Shaping an antibody Fv against a Pseudomonas DUF6957 protein

The starting design was an antibody Fv that sat across two helical stretches of its target, a DUF6957 domain-containing protein from Pseudomonas. Every structure and outcome described here was computed, and none was confirmed by experiment.

Target sequence: MSDAINTVTGLLTHAGTPSEGFTGSMEDAVATVHGGQKPFCIVAEWRIIEVDVDEAFRQFLAQDGLSPQIVYASNVLFHSLNKRQRGDWVRTTFMKSFTHGLLFESVNTLYVLMGHGTQVRGTGEAVLSIGR

Starting design: VH: EVQLQESGPSLVKPSQTLSLTCSVTGDPLSIFNWSWIRKFPGNKLEYMGYIFENKRTIYHPSLKSRISITRDTSKNQYYLQLNSVTTEDTATYYCASEMMKVWGAGTTVTVSS VL: DIVLTQSPATLSVTPGDSVSLSCRASQSLGSYLHWYQQKSHESPRLLIKYANEQSSGIPSRFSGSGSGTDFTLSINSVETEDFGMYFCQQSKTVPLTFGGGTKLEIK

Computed backbone of the complex, before any changes:
């Protein structure tokens, strides 16, 4: 039996479990990731989504050093390669690492999670429907 | 809703390459895995292989030497290529999203002279 | 590879009968077992996911039970539109595998 949220509306509006991200300034956030080899993206109004995946798929992700979490954020503050504008939304790919509860690393990008956010669990169907 | 639709030839000659396209509409499946599945006469189903968001693939061992699964993210399309076909490759071919457990309509391919 | 054995191969019933279809796995799946229906000339349709979770839009007469290695699909009061093939499918381990199917046909 799955408690995962199975609708886009539920996934984006459910209260979720509170989670704290980076509490410093934008300048401090940039300093944390500046000079690294990976592009970075600074986001606010974010949710960490535990994606319900079948055991076979979870095991495959683990072989690639990935786990079945993603971030949705409704407010991009900065992108180091200018691929997103301030105020854009983003849905990441799967998590490679999550450092100190505030640096979410995908395969290609580091995301700095600013301020307050939440954690929720969602079905793959609901996650794939974000952005319609 | 996500919709998957297979396209390609319905007849392929032995020793040729079977090439099929899966077109995805509705919600693109850009971050999850996709699979090709075939149903033989007699209703036996076989997963042929999977392609993942990072373009890594896993193929059925019996097909590994002659199968290729690829994708074009800009077109929301996935491709199956099966080389050196024989009459034993006659089947209905489906593309599917494993995460959403949704299948395409299927396309029947006959391998015959 | 995980082998899924479905029984019976064919089940002949009259509309209104209640039936149970069996799927047995060669190793434990936990709850990673799903049931599909396929009618002639249609794509497979997901009925039950994760052993006992009814898929959206599926009539309540379909239910799933079991865990580990023994799974059952139950159809309470078969309707004429229910005739066709039923497959179980496991998602515990790659490669994903299907059972051989049960054909539900009119008596």
């Amino acid at each position: 039996m799955s408690d995962a949220i199975n609708t886009v509306t539920g996934l984006l509006t459910h209260a979720g479990t509170p989670s704290e991200g980076f509490t410093g300034s934008m300048e401090d956030a940039v300093a944390t990731v500046h000079g690294g080899q990976k592009p970075f993206c600074i986001v606010a109004e974010w949710r960490i989504i535990e994606v319900d995946v079948d055991e076979a798929f979870r095991q495959f992700l683990a072989q690639d050093g990935l786990s079945p979490q993603i971030v949705y954020a409704s407010n991009v503050l900065f992108h180091s390669l200018n691929k997103r504008q301030r105020g854009d939304w983003v849905r990441t790919t799967f998590m490679k690492s999550f450092t100190h509860g505030l640096l979410f690393e995908s395969v290609n990008t580091l995301y700095v999670l600013m301020g307050h956010g939440t954690q929720v669990r969602g079905t793959g169907e609901a996650v794939l429907s974000i952005g319609r | 809703e996500v919709q998957l639709q297979e396209s390609g030839p319905s007849l392929v000659k032995p020793s040729q390459t079977l090439s099929l396209t899966c077109s995805v509409t509705g919600d693109p499946l850009s971050i999850f895995n996709w699979s090709w599945i075939r149903k033989f006469p007699g209703n036996k189903l076989e997963y042929m292989g999977y392609i993942f968001e990072n373009k890594r693939t896993i193929y059925h061992p019996s097909l590994k030497s002659r199968i290729s699964i690829t994708r074009d993210t800009s077109k929301n399309q996935y491709y199956l290529q099966l080389n050196s076909v024989t009459t034993e490759d006659t089947a209905t071919y489906y593309c599917a999203s494993e995460m959403m457990k949704v299948w395409g309509a299927g396309t029947t391919v006959t391998v015959s002279s | 590879d995980i082998v899924l054995t479905q029984s019976p191969a064919t089940l002949s019933v009259t509309p209104g009968d209640s039936v149970s279809l069996s799927c047995r796995a060669s190793q434990s799946l936990g709850s990673y077992l799903h049931w599909y229906q396929q009618k002639s000339h249609e794509s497979p349709r997901l009925l039950i996911k994760y052993a006992n979770e009814q898929s959206s839009g599926i009539p309540s007469r379909f239910s799933g039970s079991g865990s580990g290695t023994d799974f059952t699909l139950s159809i309470n009061s078969v309707e004429t539109e229910d005739f066709g093939m039923y497959f179980c499918q496991q998602s515990k381990t790659v490669p994903l595998t299907f059972g051989g199917g049960t054909k539900l046909e009119i008596k």

Numbering is sequential along each chain; binder residues carry a VH or VL label, and all others belong to the target. The VL loops gathered around target D54, E55 and A56, with VH K101 adding a salt bridge to D54. VH CDR-H2 lay along F57, F60 and D64, while CDR-H1 and CDR-H3 covered a largely nonpolar patch around F94, G124 and L128.

Round 1 combined VH I31->T, VH E53->S and VL K92->W, and the bottom line was much poorer predicted binding. VH I31 and VH E53 had both rested on target T93, and VL K92 had lain against E55 with a backbone hydrogen bond to A56. The variant had no reliable pose. Shorter side chains may have uncovered T93, but no single change could be blamed.

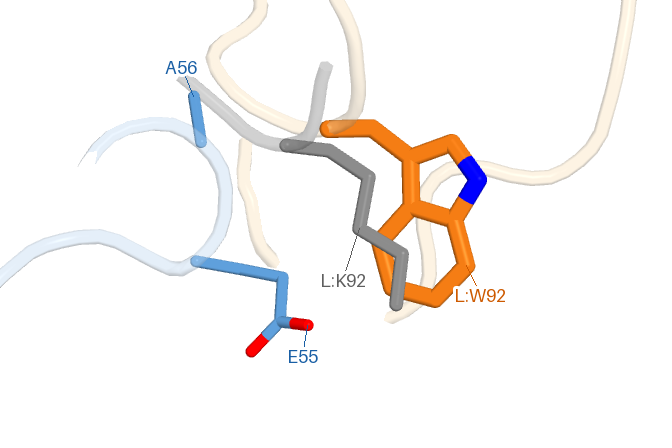
VL K92->W overlaid on the earlier pose near target E55 and A56, with the old side chain gray, the new one orange and target residues blue. The close-ups each come from a single predicted structure, whose polar contacts are dashed; the description keeps to bonds found in a majority of the models.

In round 2, VH E53->D with VL Y32->L sharply reduced predicted binding, leaving no dependable placement. Aspartate kept the charge of VH E53 but shortened its reach toward target T93. Leucine removed the flat ring that had covered D54 and E55. Either loss could have mattered.

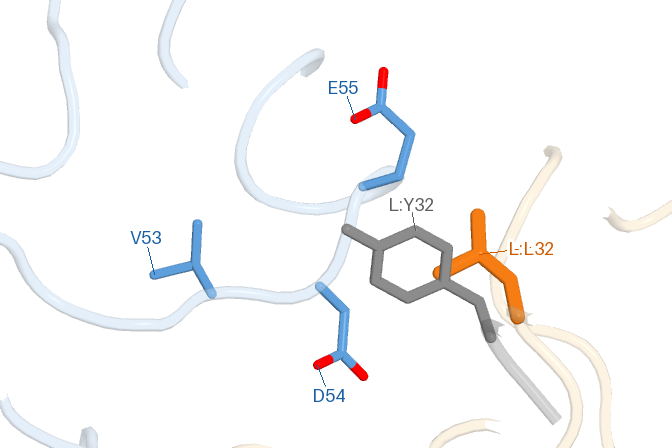
VL Y32->L overlaid on the earlier pose beside target V53, D54 and E55.

Round 3 paired VH F52->P with VL S91->A, which greatly weakened predicted affinity. VH F52 had packed against target F57 and F60, and VL S91 had hydrogen-bonded to D54. No convincing complex emerged. Alanine lacks the hydroxyl for that bond, while proline restricts the backbone and may have distorted CDR-H2.

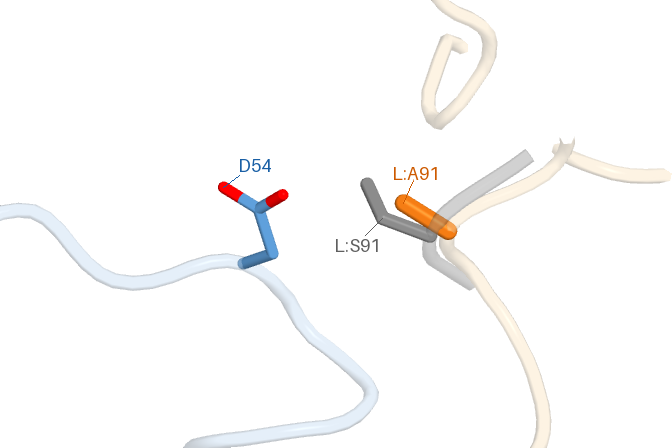
VL S91->A overlaid on the earlier pose next to target D54.

Round 4 brought VH L29->W, VH I58->W and VH K101->S, a probable and severe impairment with no settled pose. Bulky indoles replaced aliphatic side chains against target L128 and F60, and serine could not maintain the salt bridge to D54. Crowding and the lost charge were both plausible causes.

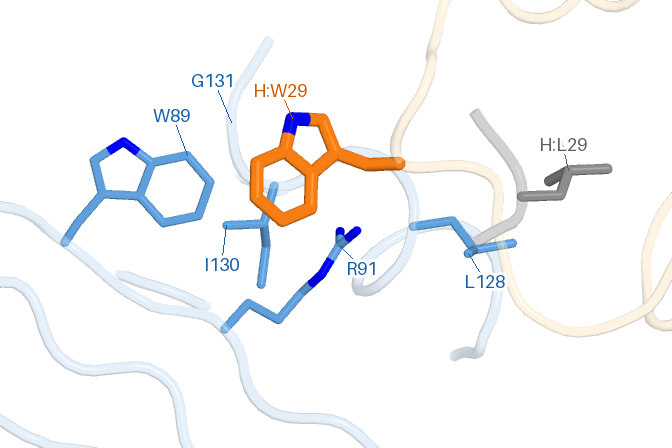
VL and VH's earlier pose with VH L29->W overlaid, showing target W89, R91, L128, I130 and G131.

In round 5, VH N54->T, VL S91->G and VL K92->Y left the predicted hold on the target tighter, and all were carried into the new running best. VH T54 hydrogen-bonded to target D64, which the asparagine had only grazed, and VH R56 gained a bond to Q63. VL G91 gave up the serine's bond to D54 but made backbone hydrogen bonds with E55 as well as A56. VL Y92 preserved the lysine's contacts.

Nearby, VL H34 took up a hydrogen bond to D54 as VL Y50 lost one, and VH L29 slipped off L128. Glycine may have let the loop settle closer to the helix, although the credit belonged to the changes as a group.

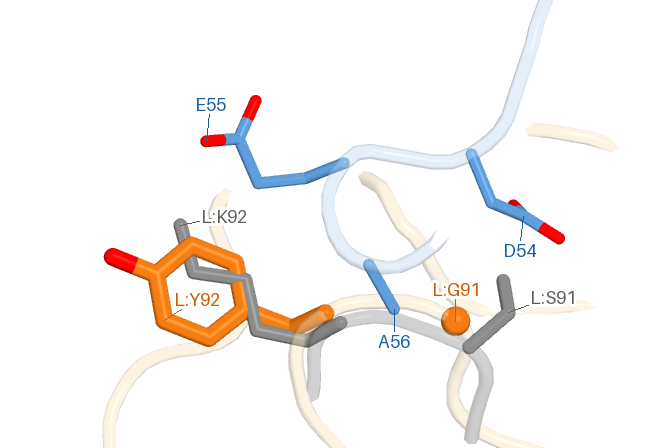
VL S91->G and VL K92->Y beside target D54, E55 and A56.

For predicted binding, round 6's VL Y32->F and VL Y50->S were about neutral, and neither was kept. VL F32 covered target D54 and E55 as tyrosine had, suggesting that the hydroxyl was dispensable. VL S50 lost the packing against D52, V53 and D54 at little apparent cost.

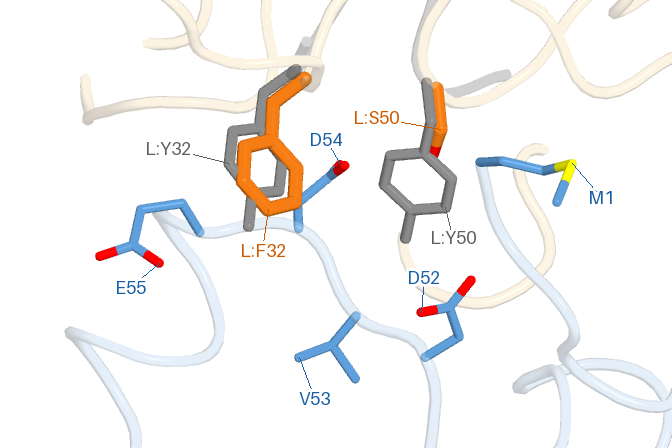
VL Y32->F and VL Y50->S near target M1 and D52 through E55.

Round 7 tried VH F52->P with VL G91->D, and the result was far poorer predicted binding, without a trustworthy pose. Aspartate put a negative charge where glycine had bonded to the backbone of target E55 and A56, close to acidic D54. Repulsion was plausible, but the proline, shared with round 3, could have explained both outcomes.

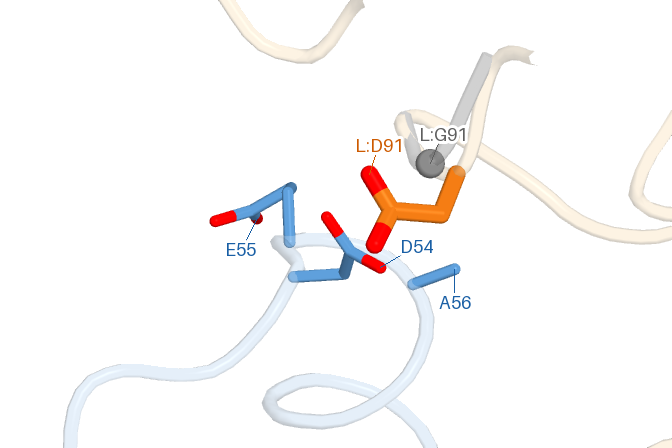
VL G91->D overlaid on the earlier pose by target D54, E55 and A56.

In round 8, VH M99->Q with VL Y92->L reduced predicted binding. Methionine had packed against target V53, F57 and G124, whereas glutamine retained only F57. VL L92 kept the tyrosine's contacts, so the likelier cause was a polar amide in a site suited to a flexible, nonpolar chain.

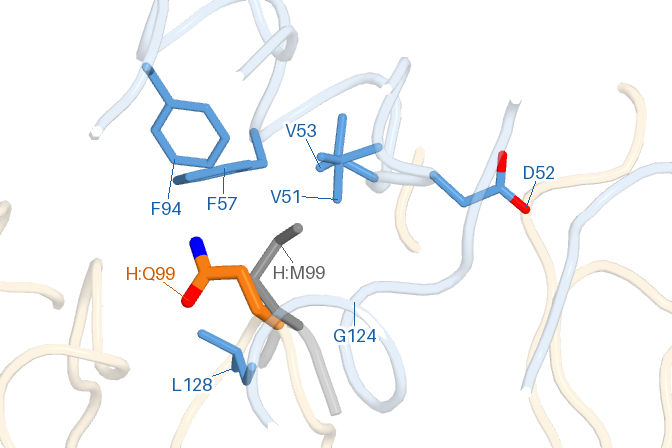
VH M99->Q among target V51, D52, V53, F57, F94, G124 and L128.

Round 9 introduced VH F32->T and VL V94->A, which improved predicted affinity and entered the running best. Threonine surrendered the ring's packing on target F94 and V127 and only brushed L128, which VH I31 now reached. VL A94, whose predecessor had skimmed A56, met F60, as did VH Y50, while VH M99 left V53. The smaller side chains may have allowed the Fv to reseat itself.

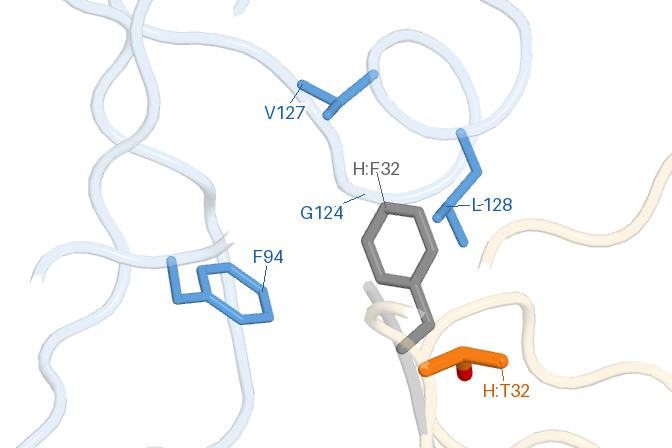
VH F32->T facing target F94, G124, V127 and L128.

Round 10 combined VH L29->F, VL Y32->R and VL Y92->H, a probable large impairment that left the pose uncertain. VH L29 had lacked a stable contact, while the VL tyrosines had lain against target D54 and E55. Arginine might have been expected to suit these acids, but any benefit did not offset the other effects, perhaps including loss of the VL Y32 ring.

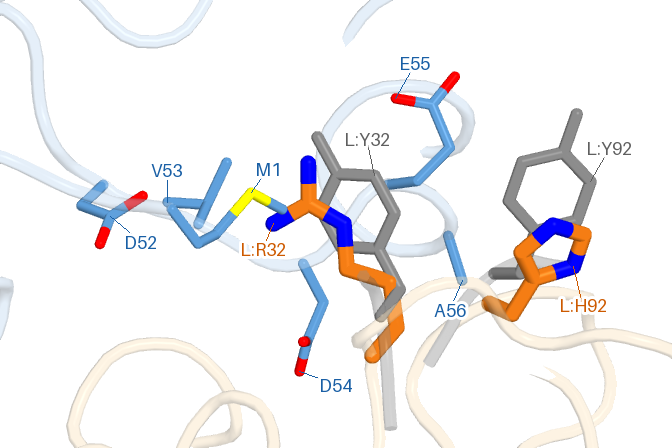
VL Y32->R and VL Y92->H near target M1 and D52 through A56.

In round 11, VH L29->V, VH I31->S and VL S55->A left the predicted hold much looser, with no credible pose. Of these positions, only VH I31 had consistently touched the target, at T93 and L128. As in round 1, a small polar replacement probably covered that surface poorly, though VH L29 may also have supported the loop's shape.

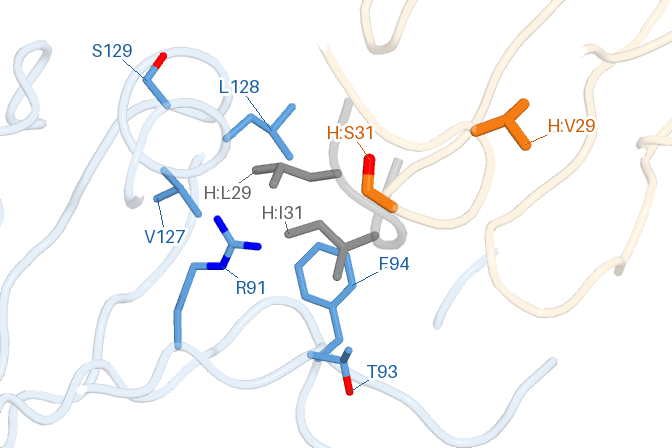
VH I31->S and VH L29->V overlaid on the earlier pose near target R91, T93, F94 and V127 through S129.

For predicted binding, round 12's VL N52->Y and VL G91->K were detrimental. VL Y52 found a new contact at target M1. VL K91 packed against D54 without a salt bridge and lost the backbone bond to E55. VL H34 stopped packing on D54, and VL Y50 lost its grip on V53 and the D54 backbone. The lysine seemed to crowd its neighbours, despite a new bond from VL T93 to Q59.

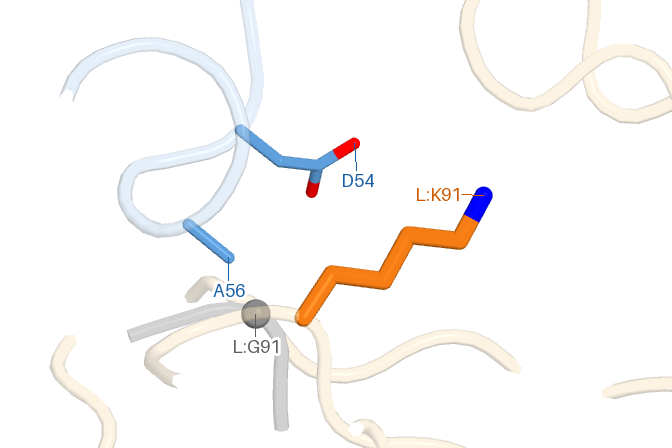
VL G91->K beside target D54 and A56.

Round 13 made VH M100->I, VL Y50->N and VL Y92->I, and on balance predicted binding was essentially unaffected, so the running best stood. VH I100 extended its packing from target L128 to G124 and E125. VL N50 largely withdrew from V53 and D54, and VL I92 stayed against E55 but lost the backbone bond to A56. Gains and losses may have cancelled.

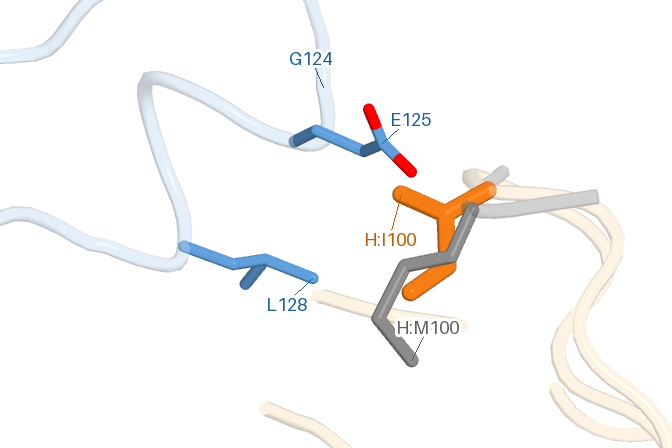
VH M100->I against target G124, E125 and L128.

In round 14, VH S30->R, VH I31->L and VL G91->Y lowered predicted binding. VH L31 added target R91 and F94 to its contacts, but VH R30, while packing on T93, brought a positive charge close to R91. VL Y91 lay against D54, A56 and F57 at the expense of the backbone bond to E55. Repulsion and crowding probably outweighed the extra packing.

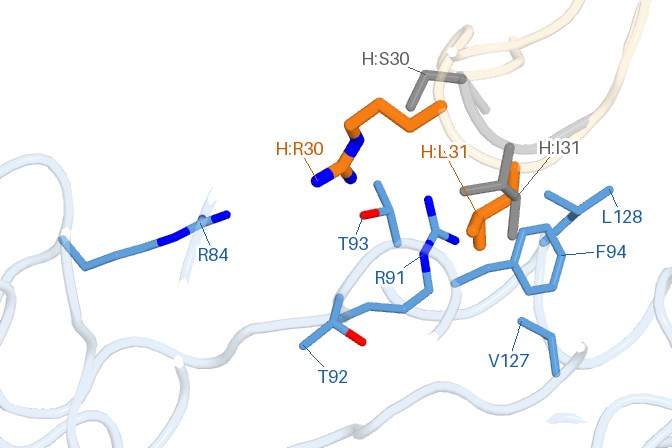
VH I31->L and VH S30->R near target R84, R91 through F94, V127 and L128.

Round 15 paired VH S30->D with VH F52->S, which raised predicted affinity, and both were kept. Where serine had scarcely reached target T93, VH D30 formed a salt bridge with R91, the residue that arginine had met with a like charge. VH S52 lost F57 but retained F60, against which VH N33 and VH R56 now packed as VL A94 moved off. The ring was thus dispensable here, suggesting that any harm from proline had arisen in the backbone.

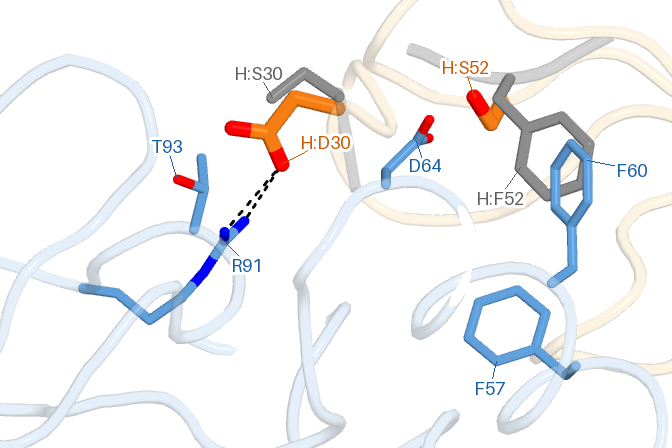
VH F52->S and VH S30->D with target F57, F60, D64, R91 and T93.

The best design overall accumulated the changes of rounds 5, 9 and 15. It had a confidently modelled interface and far better predicted binding than the start.

Final design: VH: EVQLQESGPSLVKPSQTLSLTCSVTGDPLDITNWSWIRKFPGNKLEYMGYISETKRTIYHPSLKSRISITRDTSKNQYYLQLNSVTTEDTATYYCASEMMKVWGAGTTVTVSS VL: DIVLTQSPATLSVTPGDSVSLSCRASQSLGSYLHWYQQKSHESPRLLIKYANEQSSGIPSRFSGSGSGTDFTLSINSVETEDFGMYFCQQGYTAPLTFGGGTKLEIK

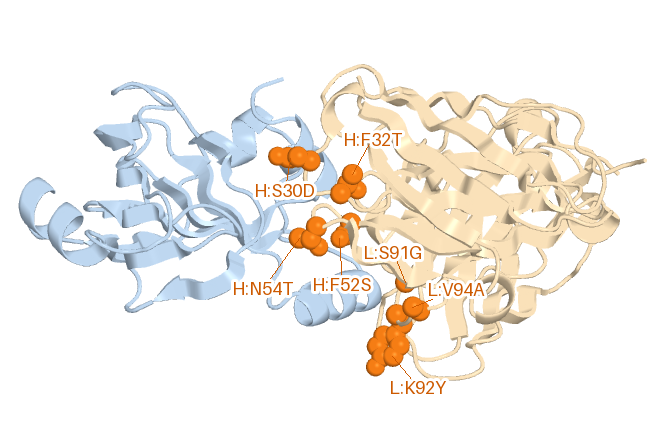
The whole final complex, with the target pale blue, the binder pale orange and side chains differing from the start as orange spheres.

Because changes always came in groups, the preferences of single positions remained inferences. Along target D54 to A56, the predictions favored glycine at VL 91 for close backbone pairing, an aromatic ring at VL 32, and VL H34 and VH K101 as partners for D54. VL 50 and VL 92 accepted some substitution. Around F60, they favored small residues at VH 52 and VL 94, with VH T54 and VH R56 engaging D64. The patch around F94 and L128 suited aliphatic side chains at VH 31, 99 and 100 beside a compact threonine at VH 32, while R91 suited an acid at VH 30.

The predictions argued against proline at VH 52, bulk or charge at VL 91, a positive charge at VH 30, and polar residues at VH 31 or 99. They also counselled caution in replacing VH L29 or VH E53, since every variant that did so lost its reliable pose.